# Fitting a minibinder to a Pseudomonas four-helix bundle

The target was an MCP four helix bundle domain-containing protein from Pseudomonas.

Target sequence: MQNNWMQRVRILALANASLDRFRLGEMAHILSASDADMQTYEDKSAGRLKSVKEQLAQYAALLRTPEEKSRLDVFNQSLEGYAKNHTEMLKRSRSGDKAGARDFLNSIRESYEQMTKNFDQLIDLANKGAELAGQTSVAAYQ

Starting binder: DDDDDDDDRRRRRRDRESLDALKDLLLELMKKIVSPRDQKTMAERIEQVDNDPQLAAVIKEIAEN

Modelled complex:
């Protein structure tokens, strides 16, 4: 029996860290006055989004249950919606409408929070699976 | 209406409200990134932020944590 629950937990933890810093990058972009600083944060945010997507693809390759697959689909849909929000935020921030960019970022707070809640459900499933696998391993040797 | 609003005063009030909104967002995000033992100190630093350059500096510190 292949036991990869801890690998799933580690992959999700790395993706979570990238997602949190993606949000910080949006705030930093809005606060940037120079094109060079804005480009830096765009590059960082693109890298963080790419990392999240790659890590979730690794996670998906390990999945064996319909519940995990379903929860991943829900998260990916919310991430896709948030990526569109990110594009709109960048447009406003780059155009010099910093007040509009700040207002937009605030207006999508609940969308961001729902996306992170969906992600936390994946982490919870992975942690429960790792816990059960540890209990099963101990029982098999007793 | 007799209220001749100073455009600079209205701008400063909007800027303050916008800064406060970003500080609230940063507080939420800080709790996810900063270790529990450092969160009270960081929250106090965020509260003391009074302008965009100060806010950007705190964001950069949290991002590098």

All structures here were computer models, and every effect on binding was predicted from them rather than measured.

## Around the target's Leu24 and Met27

The first candidate was L26K, in the binder's first helix, where Leu26 only grazed the target's Leu24 and Met27. For this variant, we'd expect much weaker binding than the starting design's. No reliable pose emerged, perhaps because a charged lysine sat badly beside those greasy side chains.

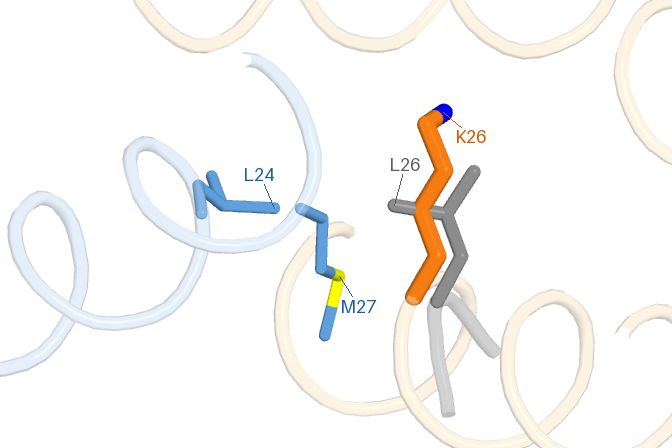
L26K near the target's Leu24 and Met27, with the old side chain gray, the new one orange and target residues blue. These views use one predicted model apiece and draw its polar contacts as dashes; the discussion ignores those that don't recur across predictions.

In the third helix, I59M replaced an isoleucine resting on the target's Leu24, Met27 and Ala28. The predicted bottom line: much poorer binding. Methionine kept those partners and reached Leu31, but the binder's Ile62 lost the target's Leu24. The longer chain may have disturbed its neighbors' fit.

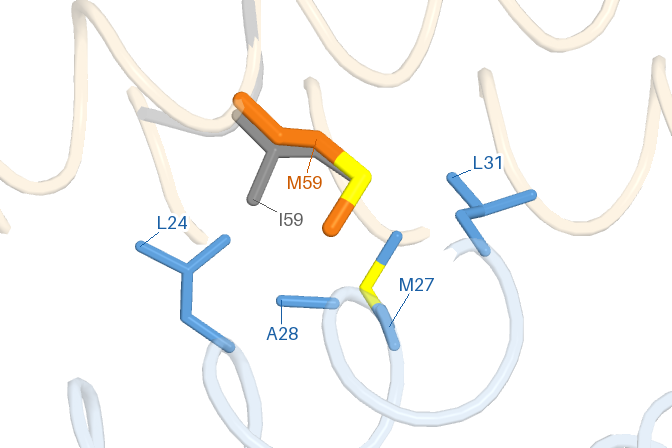
I59M with the target's Leu24, Met27, Ala28 and Leu31.

## Arg102 and the hydrophobic face

S18N changed a first-helix serine that hydrogen-bonded to the target's Arg102. This variant was a worse binder than the starting design, by prediction. Asparagine leaned on the arginine without the hydrogen bond, a loss that may explain the drop.

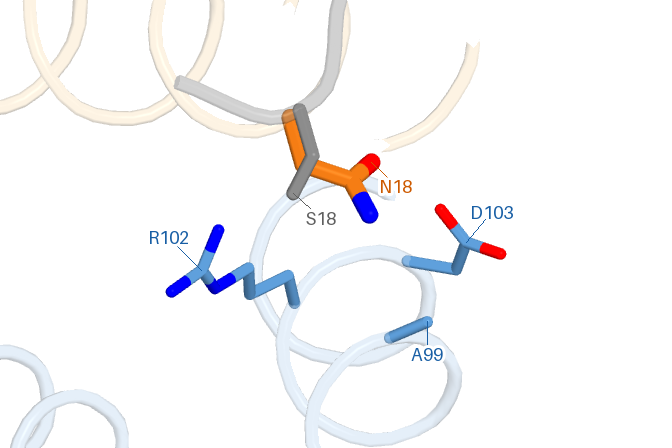
S18N beside the target's Ala99, Arg102 and Asp103.

Next came L19F, L26G, K32Y and I62W together. Leu19 had brushed the target's Arg102, and Leu26 its Leu24 and Met27; Lys32 had formed a salt bridge with Asp20, and Ile62 had sat against Leu24. With these in place, the modelled binder appeared to underperform the starting design badly. Its placement was uncertain, though a helix-loosening glycine and bulky new rings were plausible culprits.

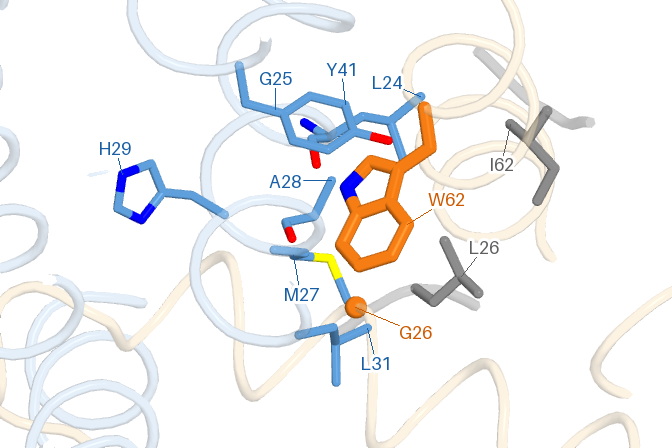
I62W and L26G laid onto the earlier pose, near the target's Leu24, Met27 and Tyr41.

L29I reshaped a first-helix leucine lying against the target's Asp20, Arg23 and Leu24. Here we'd expect weaker binding than the starting design's. Isoleucine retained those neighbors and added Tyr112, while the binder's Lys32 gained a hydrogen bond to the target's Thr116. These gains left the decline unexplained.

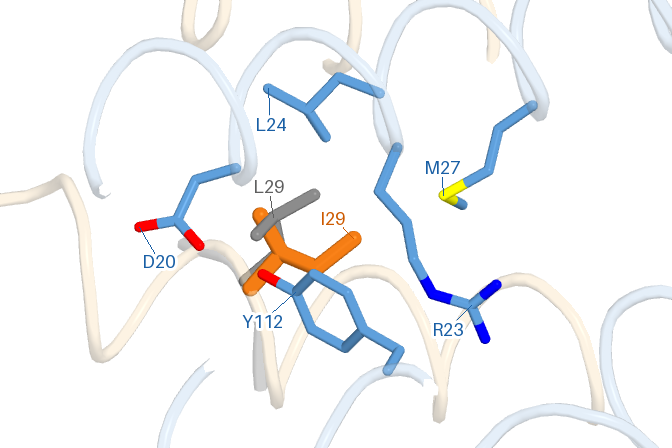
L29I among the target's Asp20, Arg23, Leu24, Met27 and Tyr112.

Another candidate combined L25F, K32R, L55V and A56V. Leu25 had nestled against the target's Met27, Leu105 and Arg109, Lys32 had paired with Asp20, and Leu55 and Ala56 had covered Leu31. The computed verdict: far poorer binding. The model found no convincing arrangement, so no single substitution could be blamed.

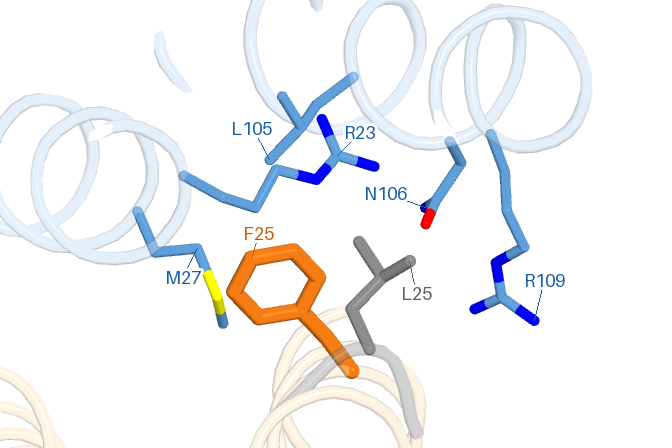
L25F laid onto the earlier pose, near the target's Met27, Leu105 and Arg109.

## From Tyr41 to Arg21

K60E reversed the charge of a third-helix lysine that just reached the target's Tyr41. Against this target, the variant was predicted to be a better binder than the starting design. Glutamate lay against Tyr41, hydrogen-bonded to it and formed a salt bridge with Lys44, while the binder's Leu22 shifted from the target's Met27 to Leu31. Putting a negative charge beside Lys44 probably helped. This became the working design.

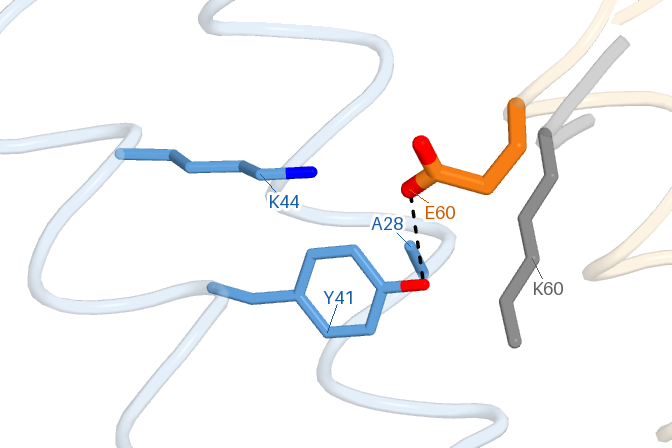
K60E with the target's Ala28, Tyr41 and Lys44.

R14H, L26M, L29W and I62Y followed. Arg14 had skimmed the target's Ala99, Leu26 now rested on Met27, Leu29 sat among Arg23, Leu24, Met27 and Tyr112, and Ile62 met Leu24. So altered, the binder appeared in the predictions to fall far short of the working design. No dependable pose resulted; the large aromatics may have crowded Leu24.

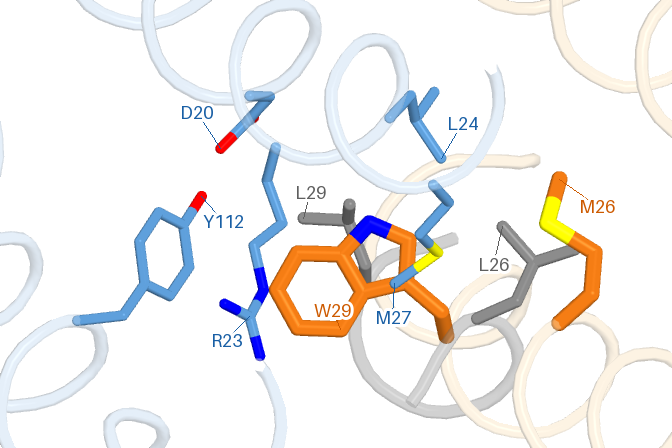
L29W and L26M near the target's Arg23, Leu24, Met27 and Tyr112.

I62Y was then paired with N65A. Ile62 had leaned on the target's Leu24, and the terminal Asn65 had a backbone hydrogen bond with Arg21. For this pair, we'd expect much weaker binding than the working design's. Tyrosine made only glancing contact with Arg21 and Leu24, and alanine lacked the hydrogen bond. The binder's Glu60 also lost its salt bridge and its packing on the target's Tyr41, suggesting that the helix had shifted.

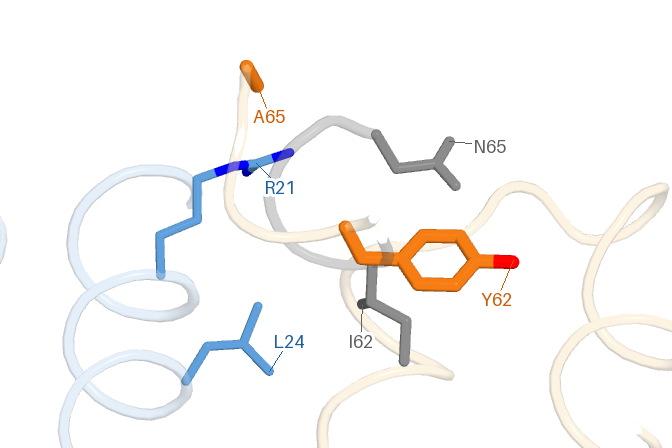
I62Y and N65A beside the target's Arg21 and Leu24.

## Ile30, Leu31 and their surroundings

The next candidate carried L22Y, L26Y, I33A and A63M. Leu22 had contacted the target's Leu31 and Arg102, Leu26 its Met27, and Ile33 its Asp20 and Leu24; Ala63 had a backbone hydrogen bond with Arg21. The predicted upshot: much poorer binding. The binder could not be placed with confidence, possibly because the tyrosines overfilled the interface while alanine left a gap.

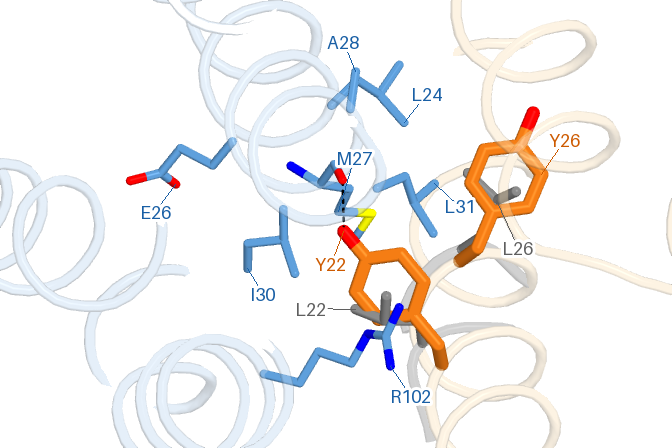
L22Y and L26Y near the target's Met27, Ile30, Leu31 and Arg102.

S18N returned alongside D52A. By now Ser18 lay against the target's Arg102, and the third helix's Asp52 against Leu31. This variant was computed to be a better binder than the working design. Asn18 hydrogen-bonded to Arg102 this time, and Ala52 kept the Leu31 contact without holding a charge against a hydrophobic side chain. The binder's Leu22 also reached the target's Ile30. Either substitution could have helped, and S18N's earlier showing suggested that context mattered. Both were carried forward.

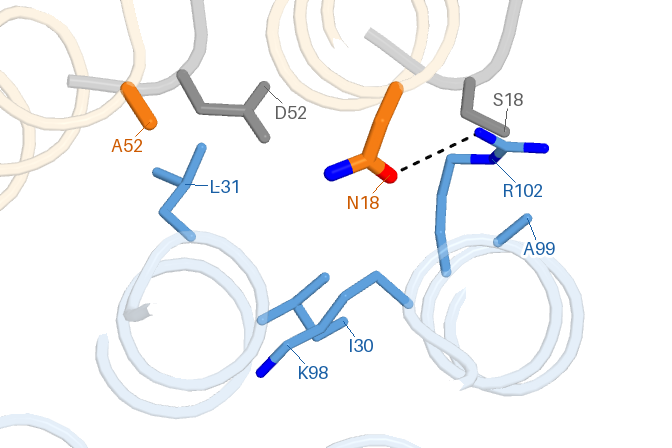
S18N and D52A with the target's Ile30, Leu31 and Arg102.

L19Y, L26M, L29H and E60I came next. Leu19 had grazed the target's Leu31, Leu26 had rested on Met27, Leu29 had occupied its site by Leu24 and Tyr112, and Glu60 had engaged Tyr41 and Lys44. With this set, the modelled binder appeared to trail the working design by a wide margin. His29 kept its neighbors and hydrogen-bonded to the backbone of the target's Asp20, but Met26 hardly reached Met27. Ile60 met Ala28 and Tyr41 but could not form a salt bridge, and the binder's Glu64 took over Lys44. A more polar position 29 and looser packing at 26 may have contributed.

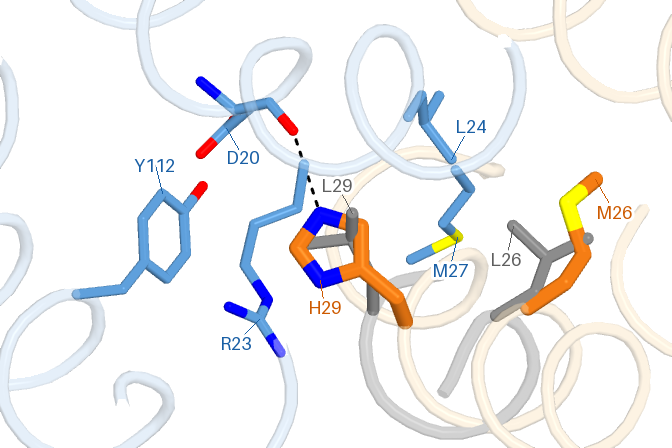
L29H and L26M near the target's Asp20, Leu24, Met27 and Tyr112.

## Along the binder's first helix

D8G, L22I, E28I and K31P were introduced together. The binder's Asp8 and Lys31 had no lasting target contact, Leu22 touched the target's Ile30, Leu31 and Arg102, and Glu28 sat near the like-charged Glu113. For this variant, we'd expect stronger binding than the working design's. Ile22 kept Ile30 and Leu31, Ile28 settled against Arg109, and Gly8 and Pro31 stayed clear of the target. Relief of charge repulsion was a plausible reason, though no substitution was tested alone. All four entered the working design.

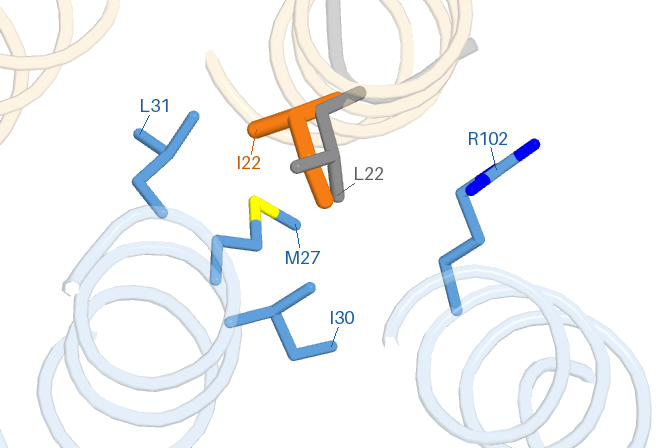
L22I with the target's Met27, Ile30, Leu31 and Arg102.

L19S and L26Q replaced leucines that brushed the target's Leu31 and rested on its Met27, respectively. The bottom line from the model: far poorer binding. Neither polar replacement held a contact, and the binder's Ile59 lost the target's Met27. A new salt bridge from the binder's Asp24 to the target's Arg109 apparently could not make up for the lost hydrophobic cover.

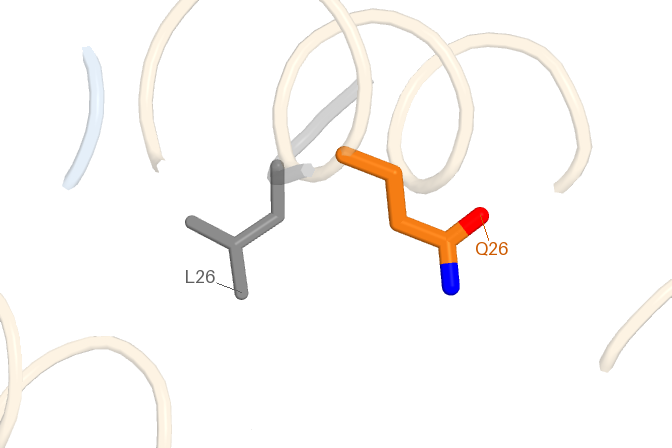
L26Q, with the old binder laid onto the new pose and no target residue close enough to draw.

Then came N18D, I22L, P53A and N65H. Asn18 had hydrogen-bonded to the target's Arg102, Ile22 had covered Ile30 and Leu31, Pro53 had no steady partner, and Asn65 had its backbone bond with Arg21. This variant was predicted to be a much worse binder than the working design. Asp18 formed a salt bridge with Arg102 and Leu22 regained that arginine, while Ala53 stayed uninvolved. His65 lost the Arg21 bond, but the contacts did little to explain so large a drop.

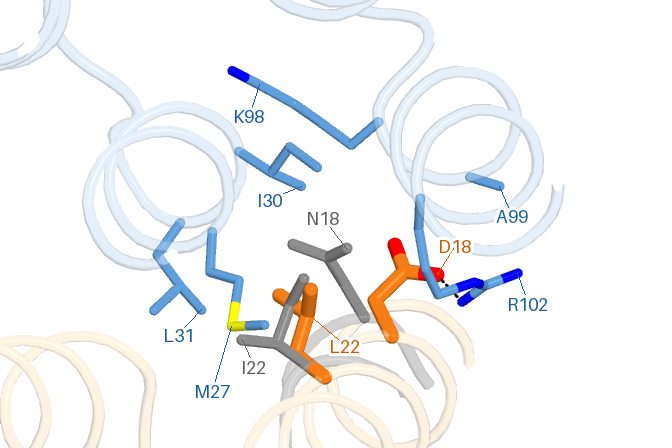
I22L and N18D near the target's Ile30, Leu31 and Arg102.

N18D was also tried with L25E, L29A and I33V. Asn18 had bonded to the target's Arg102, Leu25 had lain on Met27, Leu105 and Asn106, Leu29 on Arg23, Leu24, Met27 and Tyr112, and Ile33 on Asp20 and Leu24. With these in place, the binder appeared to underperform the working design severely in the predictions. Asp18 formed a salt bridge with Arg102, and Glu25 did so with Arg23 and Arg109, but Ala29 scarcely reached Leu24 and Val33 moved to Arg21. The added charge pairs probably could not replace the lost packing.

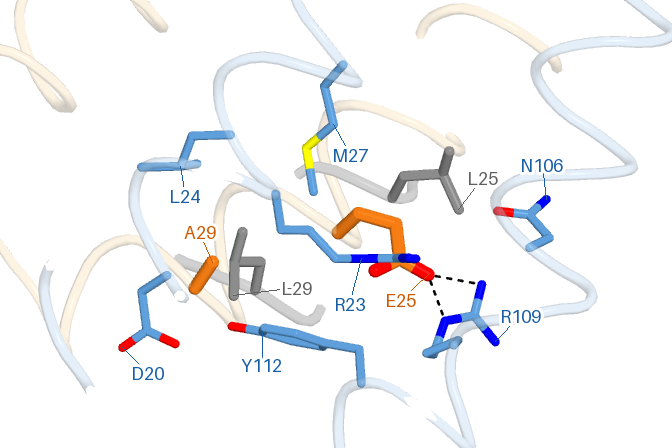
L25E and L29A among the target's Arg23, Leu24, Met27, Arg109 and Tyr112.

## What the target asks of a binder

The best design overall carried D8G, S18N, L22I, E28I, K31P, D52A and K60E. It had a confidently modelled interface and was predicted to bind far better than the starting design.

Final binder: DDDDDDDGRRRRRRDRENLDAIKDLLLILMPKIVSPRDQKTMAERIEQVDNAPQLAAVIEEIAEN

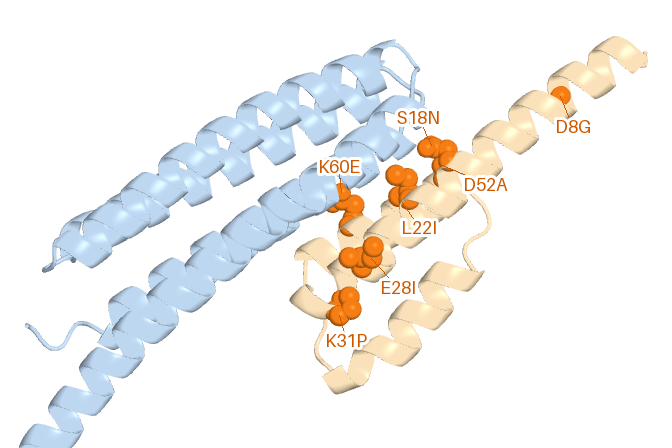
The final complex, with the target pale blue, the binder pale orange and side chains changed from the start as orange spheres.

The predictions favored medium-sized aliphatic side chains over the target's Leu24, Met27, Ile30 and Leu31. The binder supplied Ile22, Leu25, Leu26, Leu29 and Ile33 from its first helix, and Leu55, Ile59 and Ile62 from its third. Shape mattered, since even L29I and I59M lowered predicted binding.

Around that patch, the clearest preference was for glutamate at binder position 60, facing the target's Tyr41 and Lys44. The favored design also had Asn18 hydrogen-bonding to the target's Arg102, uncharged residues at 28 and 52, and backbone bonds from Ala63 and Asn65 to the target's Arg21, although none of these was shown to help on its own.

The predictions argued against polar or charged residues at binder position 26. Judging from combined substitutions, they also disfavored aromatic rings in the central patch, shrinking Leu29, and trading hydrophobic packing for extra salt bridges.